Student: The target is the toxin RelG from Methylobacteriaceae: MGKDLVFTRAAARTLSRMPRDTEDLIRRKLRQYASDPASLANNVKALKGEGERCRLRIGDWRAVFTIEADRIIVHAVGPRGSIYG

The starting nanobody, numbered sequentially along its chain, is: EVQLVESGGGVVQPGGSLRLSCAASGFTLGDYYMYWYRQAAGIERELIAYIDDDGDTYYVDSVKGRFTISRDNSENTMYLQMNSLRAEDTGLYYCARDEGSDLVYENSSKGIDHWGQGTLVTVSS

Predicted structure:
């Protein structure tokens, strides 16, 4: 079916410290992408110079992730402009 | 030797409450991500909540506002307070310890290296 959604400890900690509604939105969109990537294809871009890292746009927030065969690993979550490097 | 022992399960009416305990030995509970999972008949174990090593918590949507995870590091024990119980909360409840990796799985038990035996919660309809 879809891929496992996995967070680095840093990303998980960032999410746990956000307002509840923001955390819920971000987790919901990441779950949507993990199960049906095509549904959010317009919200995903590869990050130049970051190897295989991509970012998902979620309103004013961005999630940086990599894709593996069985899982999507979220490395960072933050407001737009703060995590692109 | 790492051991996790759950207790506090039982039979309760809808709307009722139970408090589960997970007594840990062989490690310091507060140094790890600690998890509660549940398993209904015929279904894989599913995450319901965790508490990280800083004490920050996560709950799945179906239990938010009803369940509260906590710990007492002096007793090396984690708790799950379950309020407003519903029939769909029926199942075998496990406490679990993270394998110590840098990764946290949201909806999968793949990051768990130790499980308790489970304690049964039955919400009679």
């Amino acid at each position: 079916m879809g891929k496992d959604l996995v967070f680095t400890r840093a990303a998980a900690r960032t999410l746990s410290r956000m307002p509840r509604d923001t955390e819920d939105l971000i987790r919901r969109k990441l779950r949507q992408y993990a199960s049906d990537p095509a549904s959010l294809a317009n919200n995903v871009k590869a990050l130049k110079g970051e190897g295989e890292r991509c970012r998902l746009r979620i309103g004013d927030w961005r999630a940086v992730f990599t894709i593996e065969a069985d899982r999507i690993i979220v490395h960072a979550v933050g407001p737009r402009g703060s995590i692109y490097g | 030797e790492v051991q996790l022992v759950e207790s506090g399960g039982g039979v309760v009416q809808p709307g009722g409450s139970l408090r589960l305990s997970c007594a840990a030995s062989g490690f310091t509970l507060g140094d790890y991500y600690m998890y509660w999972y549940r398993q209904a008949a015929g279904i894989e174990r599913e995450l319901i909540a965790y508490i990280d090593d800083d004490g920050d918590t996560y709950y799945v949507d179906s239990v938010k506002g009803r369940f509260t995870i906590s710990r007492d590091n002096s007793e090396n024990t984690m708790y799950l307070q379950m309020n407003s119980l519903r029939a769909e909360d029926t199942g075998l409840y496990y406490c679990a310890r993270d394998e110590g990796s840098d990764l946290v799985y949201e909806n999968s038990s793949k990051g768990i290296d130790h499980w308790g035996q489970g304690t049964l919660v039955t919400v009679s309809s």

Tutor: All the structures and binding outcomes here are computed predictions, not measurements.

Student: Does binding rise after N107T in the binder's CDR3?

Tutor: No, it is predicted to stay flat. N107 only grazes target R31, whereas threonine hydrogen-bonds to the backbone of target L5. Binder S108 gains a hydrogen bond to target D4, but binder Y105 stops resting against that residue. The starting design remains the incumbent, the best so far.

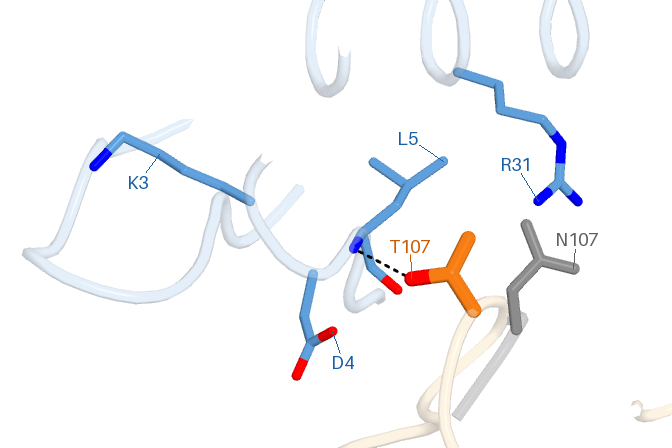
N107T near target D4, L5 and R31, with the old side chain gray, the new one orange and target residues blue. The close-ups each come from a single predicted structure, whose polar contacts are dashed; the discussion ignores those that don't recur across predictions.

Student: Tell me whether L103I, also in CDR3, affects binding.

Tutor: It seems to: predicted binding weakens. L103 lies against V6 and T8 on a target strand. The isoleucine variant cannot be placed reliably, so its contacts offer no explanation. Leucine stays.

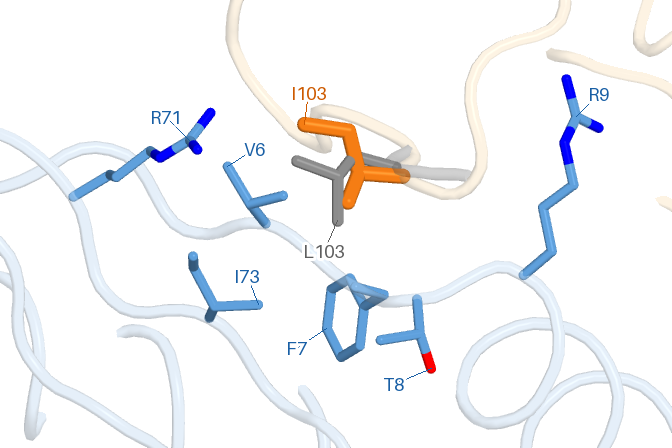
L103I beside target V6, F7 and T8.

Student: Could you say whether the binder attaches better after D98W/Y105R/E106Q in CDR3?

Tutor: No, it is expected to attach far less well and is dropped. In the incumbent, D98 forms a salt bridge with target R9, Y105 hydrogen-bonds to target R71, and E106 pairs with target R27 and R31. The variant has no dependable pose. Removing two acids and adding a positive charge plausibly suits these arginines poorly, but no single mutation can be blamed.

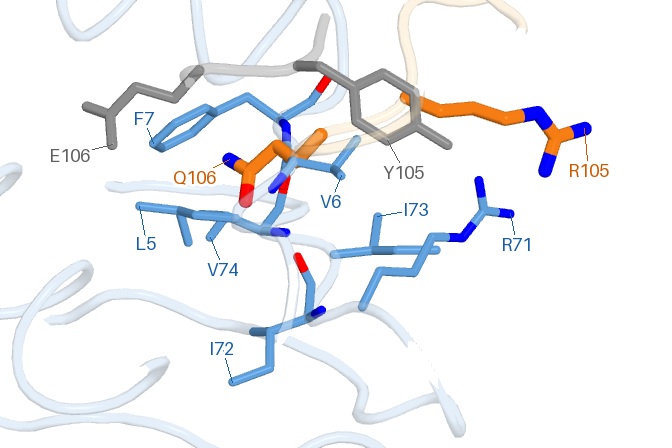
E106Q and Y105R laid onto the earlier design's pose, near target L5, V6, F7 and R71.

Student: After S108K in CDR3, how well does the binder bind?

Tutor: About as well as before, by prediction. S108 hardly reaches target D4, and the lysine sits near the like-charged target R27. Among other shifts, binder D53 gains a salt bridge to target R9, while binder Y33 and Y58 lose their packing. These changes may cancel, and the incumbent stands.

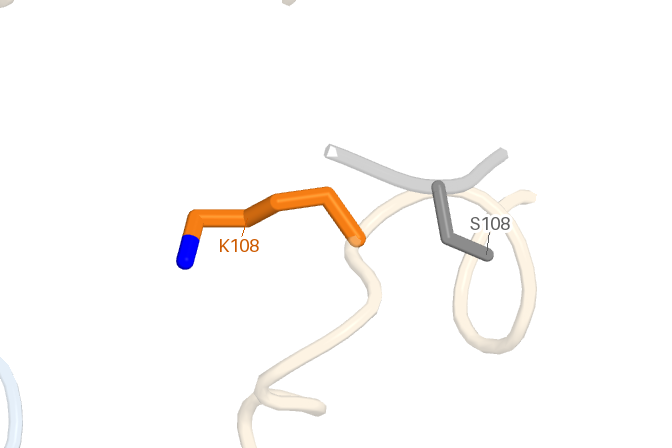
S108K with the old binder laid onto the new pose and no target residue close enough to draw.

Student: Gain, loss or no change from L103V?

Tutor: No change in predicted binding. Valine touches target V6 and F7 instead of V6 and T8, and binder V104 loses its packing against target R9 and A12. The mutation is not kept.

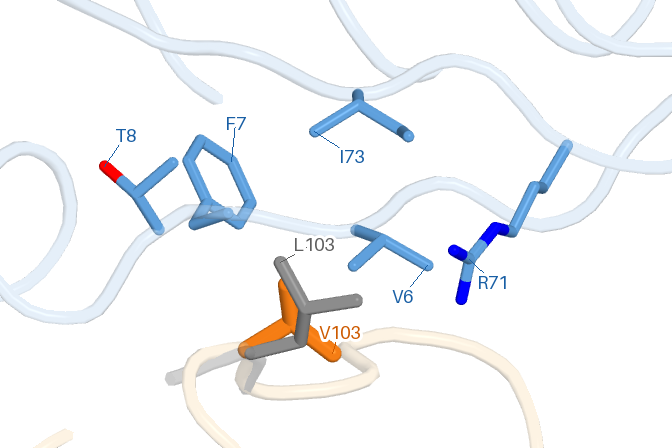
L103V beside target V6, F7 and T8.

Student: Determine whether binding rises after D52S in CDR2.

Tutor: Yes, modelled binding rises sharply, and this becomes the incumbent. D52 forms a salt bridge with R13 on a target helix, whereas serine makes no lasting contact. Binder D53 also loses its bridge to R13, while binder D56 settles against target S16. Thinning a crowded cluster of acids may help the loop, but the contacts alone don't explain the gain.

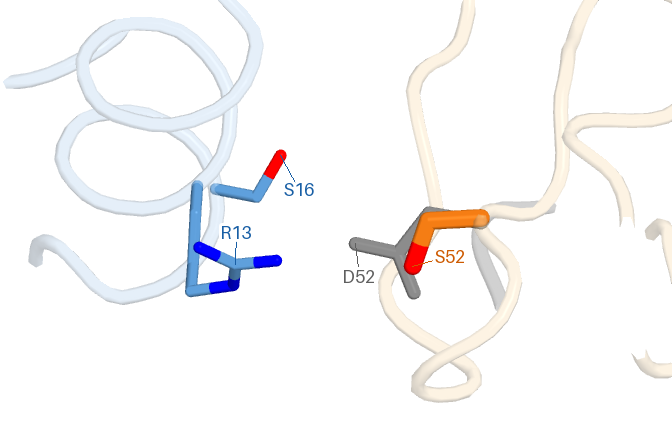
D52S near target R13 and S16.

Student: Does D102M in CDR3 affect binding?

Tutor: It seems to: computed binding weakens, so aspartate stays. Both residues make the same backbone-to-backbone hydrogen bond with target R9. The negative charge may be useful near that arginine even without a salt bridge.

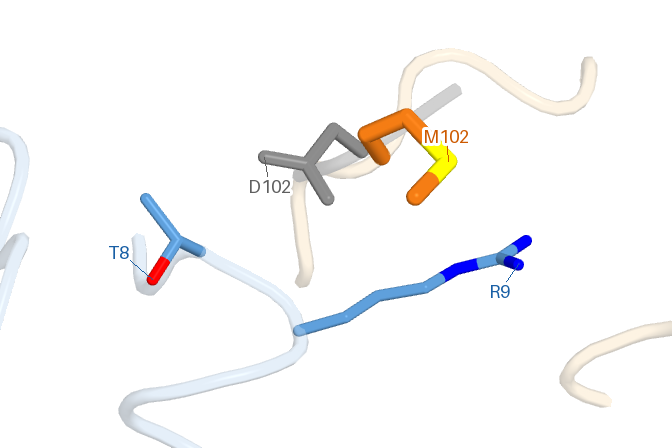
D102M beside target T8 and R9.

Student: Does the binder attach better after S101R/E106R/N107Y in CDR3?

Tutor: No, it is predicted to attach much less well, and the incumbent stands. Position 101 keeps its backbone hydrogen bond to target R9, but 106 and 107 both lose the bonds they make to the backbone of target L5 in the incumbent. R106 trades salt bridges with target R27 and R31 for one with E23, and Y107 lies against target F7 and R27. Binder D98 and K64 lose their salt bridges too. The mutations together seem to pull the loop away from its usual position on the strand.

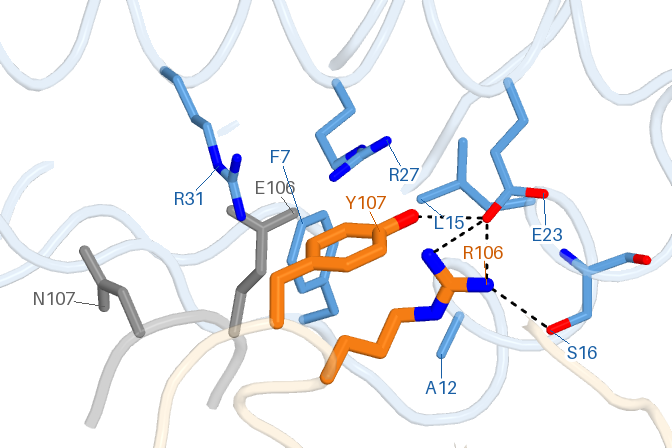
E106R and N107Y among target F7, E23, R27 and R31.

Student: How well does it bind after L103F?

Tutor: Probably less well, going by the prediction. Phenylalanine keeps leucine's contacts with target V6 and T8 and adds R71 and I73. Touching more residues need not mean fitting better, and leucine stays.

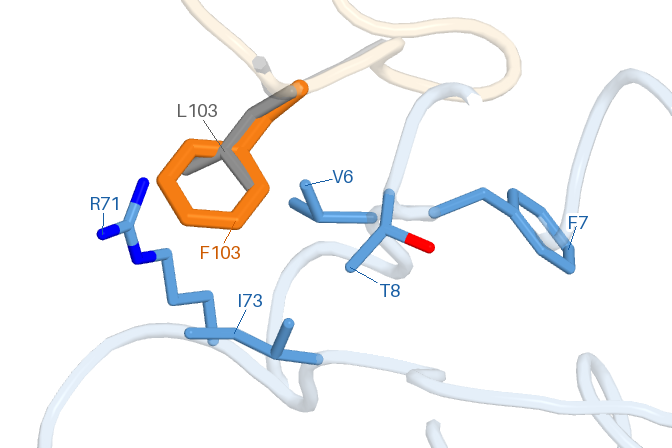
L103F near target V6, T8, R71 and I73.

Student: Gain, loss or no change from D54E in CDR2?

Tutor: A predicted gain, so it joins D52S in the incumbent. Both acids form salt bridges with target R13 and R17. Glutamate's extra methylene may let it reach the same partners with better geometry.

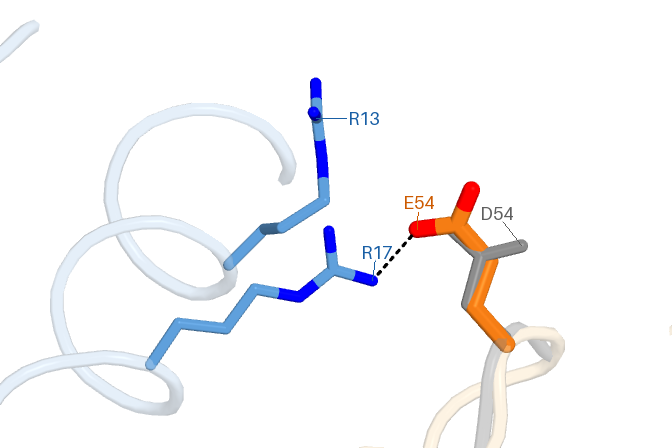
D54E beside target R13 and R17.

Student: Determine whether binding rises after Y105F in CDR3.

Tutor: No, predicted binding falls steeply. Tyrosine rests against target D4 and V6 and hydrogen-bonds to R71, while phenylalanine keeps only the V6 contact. The two differ by just a hydroxyl, which suggests that this group anchors the ring. Tyrosine stays.

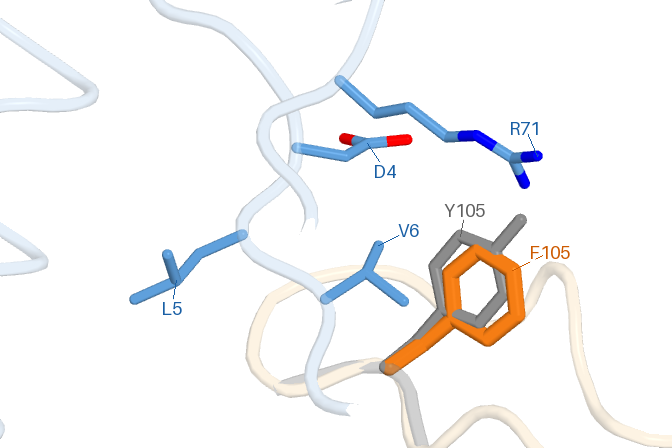
Y105F near target D4, V6 and R71.

Student: Tell me whether N107T affects binding in the present incumbent.

Tutor: It doesn't appear to in the predictions, so asparagine stays. Here N107 already hydrogen-bonds to the backbone of target L5, and threonine does likewise. Binder S108 gains a bond to target D4, while packing is lost between binder Y105 and target D4, and between binder E106 and target R31.

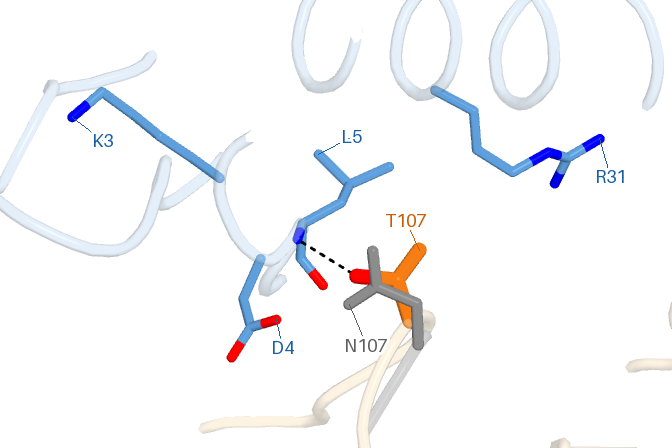
N107T near target D4, L5 and R31.

Student: Could you say whether the binder attaches better after Y58F in CDR2?

Tutor: No, it is expected to attach less well, and tyrosine is retained. Either ring lies against target R27, so the contacts don't show why the hydroxyl matters.

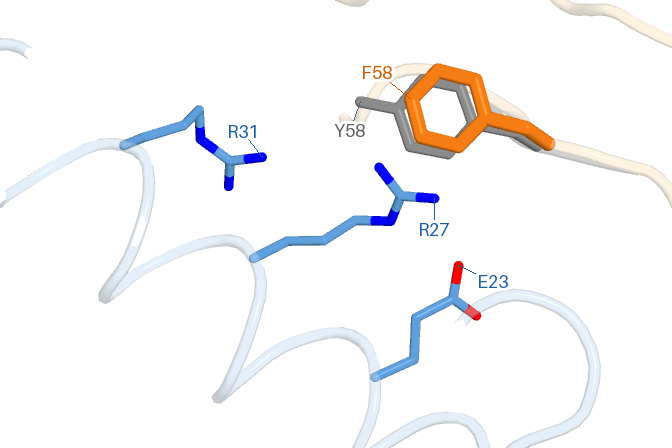
Y58F near target E23, R27 and R31.

Student: After Y33W/E106D/S109T, spanning CDR1 and CDR3, how well does it bind?

Tutor: Better than before, by prediction, and all three enter the incumbent. Y33 touches only target R9, whereas the larger tryptophan covers R9, A12 and R13. D106 keeps the backbone bond to target L5 and the bridges to R27 and R31, and adds packing against L5. Position 109 has no stable contact either way. Binder D53 regains its bridge to target R13 and binder T57 bonds to target S16, though binder D61 loses its bridge to target R31. The credit belongs to the combination.

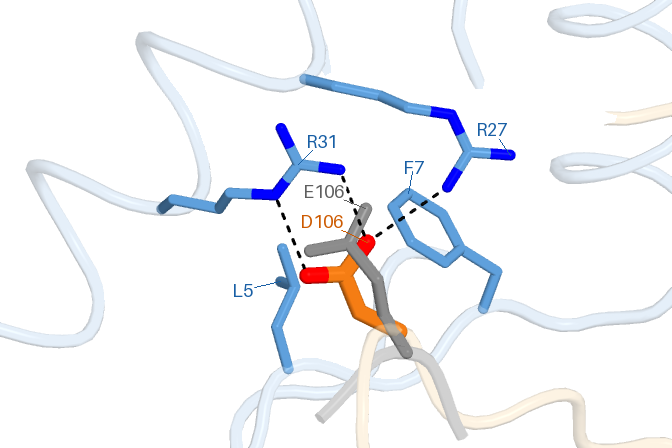
E106D beside target L5, F7, R27 and R31.

Student: Gain, loss or no change from W33Y/D53W/S101D, across all three CDRs?

Tutor: A large predicted loss, so the incumbent stands. The mutations shrink the ring covering the target helix, remove an acid paired with target R13, and alter a residue whose backbone bonds to target R9. No trustworthy pose emerges to suggest which matters most.

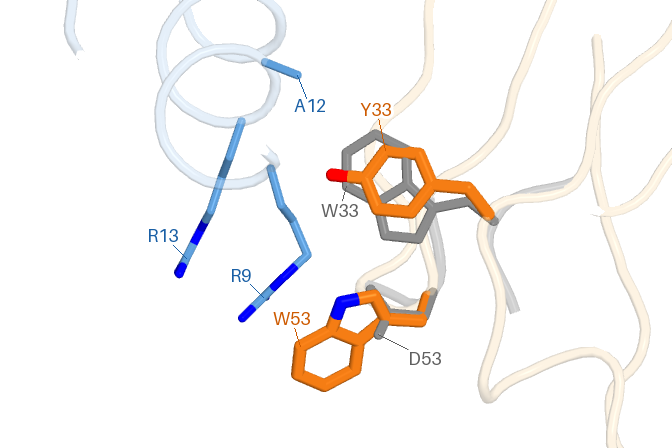
W33Y and D53W near target R9, A12 and R13.

Student: Does binding rise after W33E/D102E/D106E?

Tutor: No, computed binding falls a long way, and the variant is dropped. Its placement is uncertain, so the new contacts are unknown. Losing tryptophan's broad face against target R9, A12 and R13 could hurt, but the residues bonded to the backbones of target R9 and L5 also lengthen.

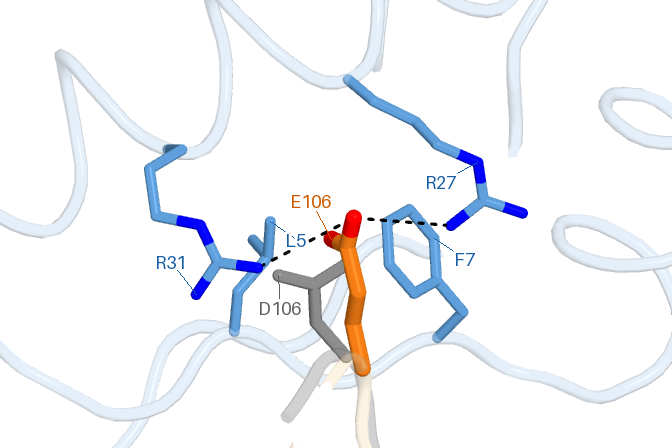
D106E near target L5, F7, R27 and R31.

Student: Tell me whether E54W in CDR2 affects binding.

Tutor: It seems to: modelled binding weakens greatly. Tryptophan still leans on target R13 but cannot form the salt bridges to R13 and R17. Binder W33 also loses contact with target R13, and binder T57 with target S16. Charge appears to matter more than bulk here, so glutamate stays.

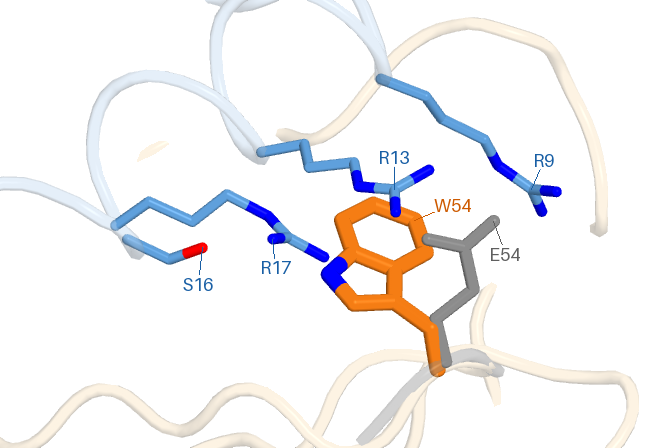
E54W near target R13, S16 and R17.

Student: Does the binder attach better after L103K?

Tutor: No, it is predicted to attach about as before, so leucine stays. Lysine touches target V6 and I73 instead of V6 and T8, and binder D102 adds a hydrogen bond to the backbone of target R9. Lysine's hydrocarbon stem may stand in for leucine.

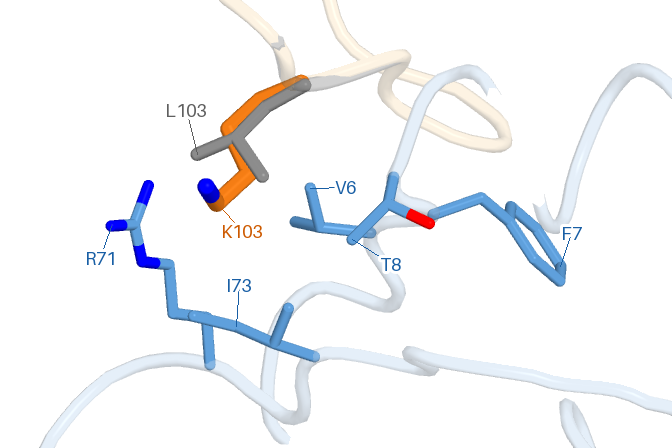
L103K beside target V6, T8 and I73.

Student: Which design is best overall?

Tutor: The one carrying Y33W/D52S/D54E/E106D/S109T, predicted to bind far better than the start, with a confidently modelled interface: EVQLVESGGGVVQPGGSLRLSCAASGFTLGDYWMYWYRQAAGIERELIAYISDEGDTYYVDSVKGRFTISRDNSENTMYLQMNSLRAEDTGLYYCARDEGSDLVYDNSTKGIDHWGQGTLVTVSS

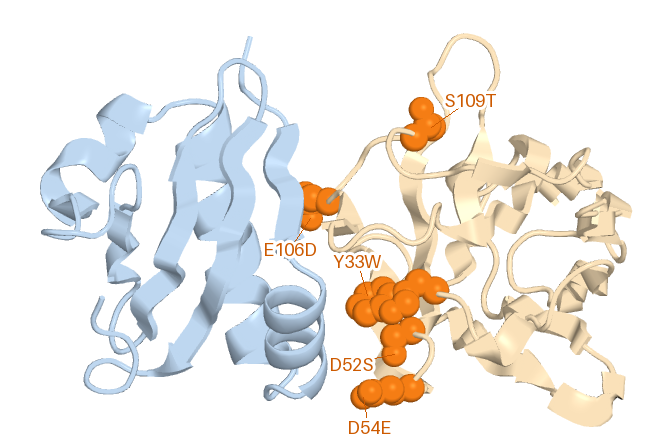
The whole final complex, with the target pale blue, the binder pale orange and side chains that differ from the start as orange spheres.

Student: What does this target want from a binder?

Tutor: The predictions favor well-placed acids facing the arginines on the target's helices: binder E54 for R13 and R17, D98 for R9, and an acid at 106 for R27 and R31. More acid is not always better, since serine far outperforms aspartate at binder position 52.

They also favor a CDR3 running along the target strand, with binder 102, 104 and 106 bonding backbone to backbone with target R9, F7 and L5. In the binder, they prefer tyrosine to phenylalanine at 58 and especially 105, and aspartate to methionine at 102. Tryptophan at 33 is supported only in combination. Position 103 accepts leucine, valine or lysine, while threonine at 107 and lysine at 108 make little difference.

The predictions argue against isoleucine or phenylalanine at 103, a bulky neutral ring at 54, and combinations that remove CDR3's acids while adding arginine.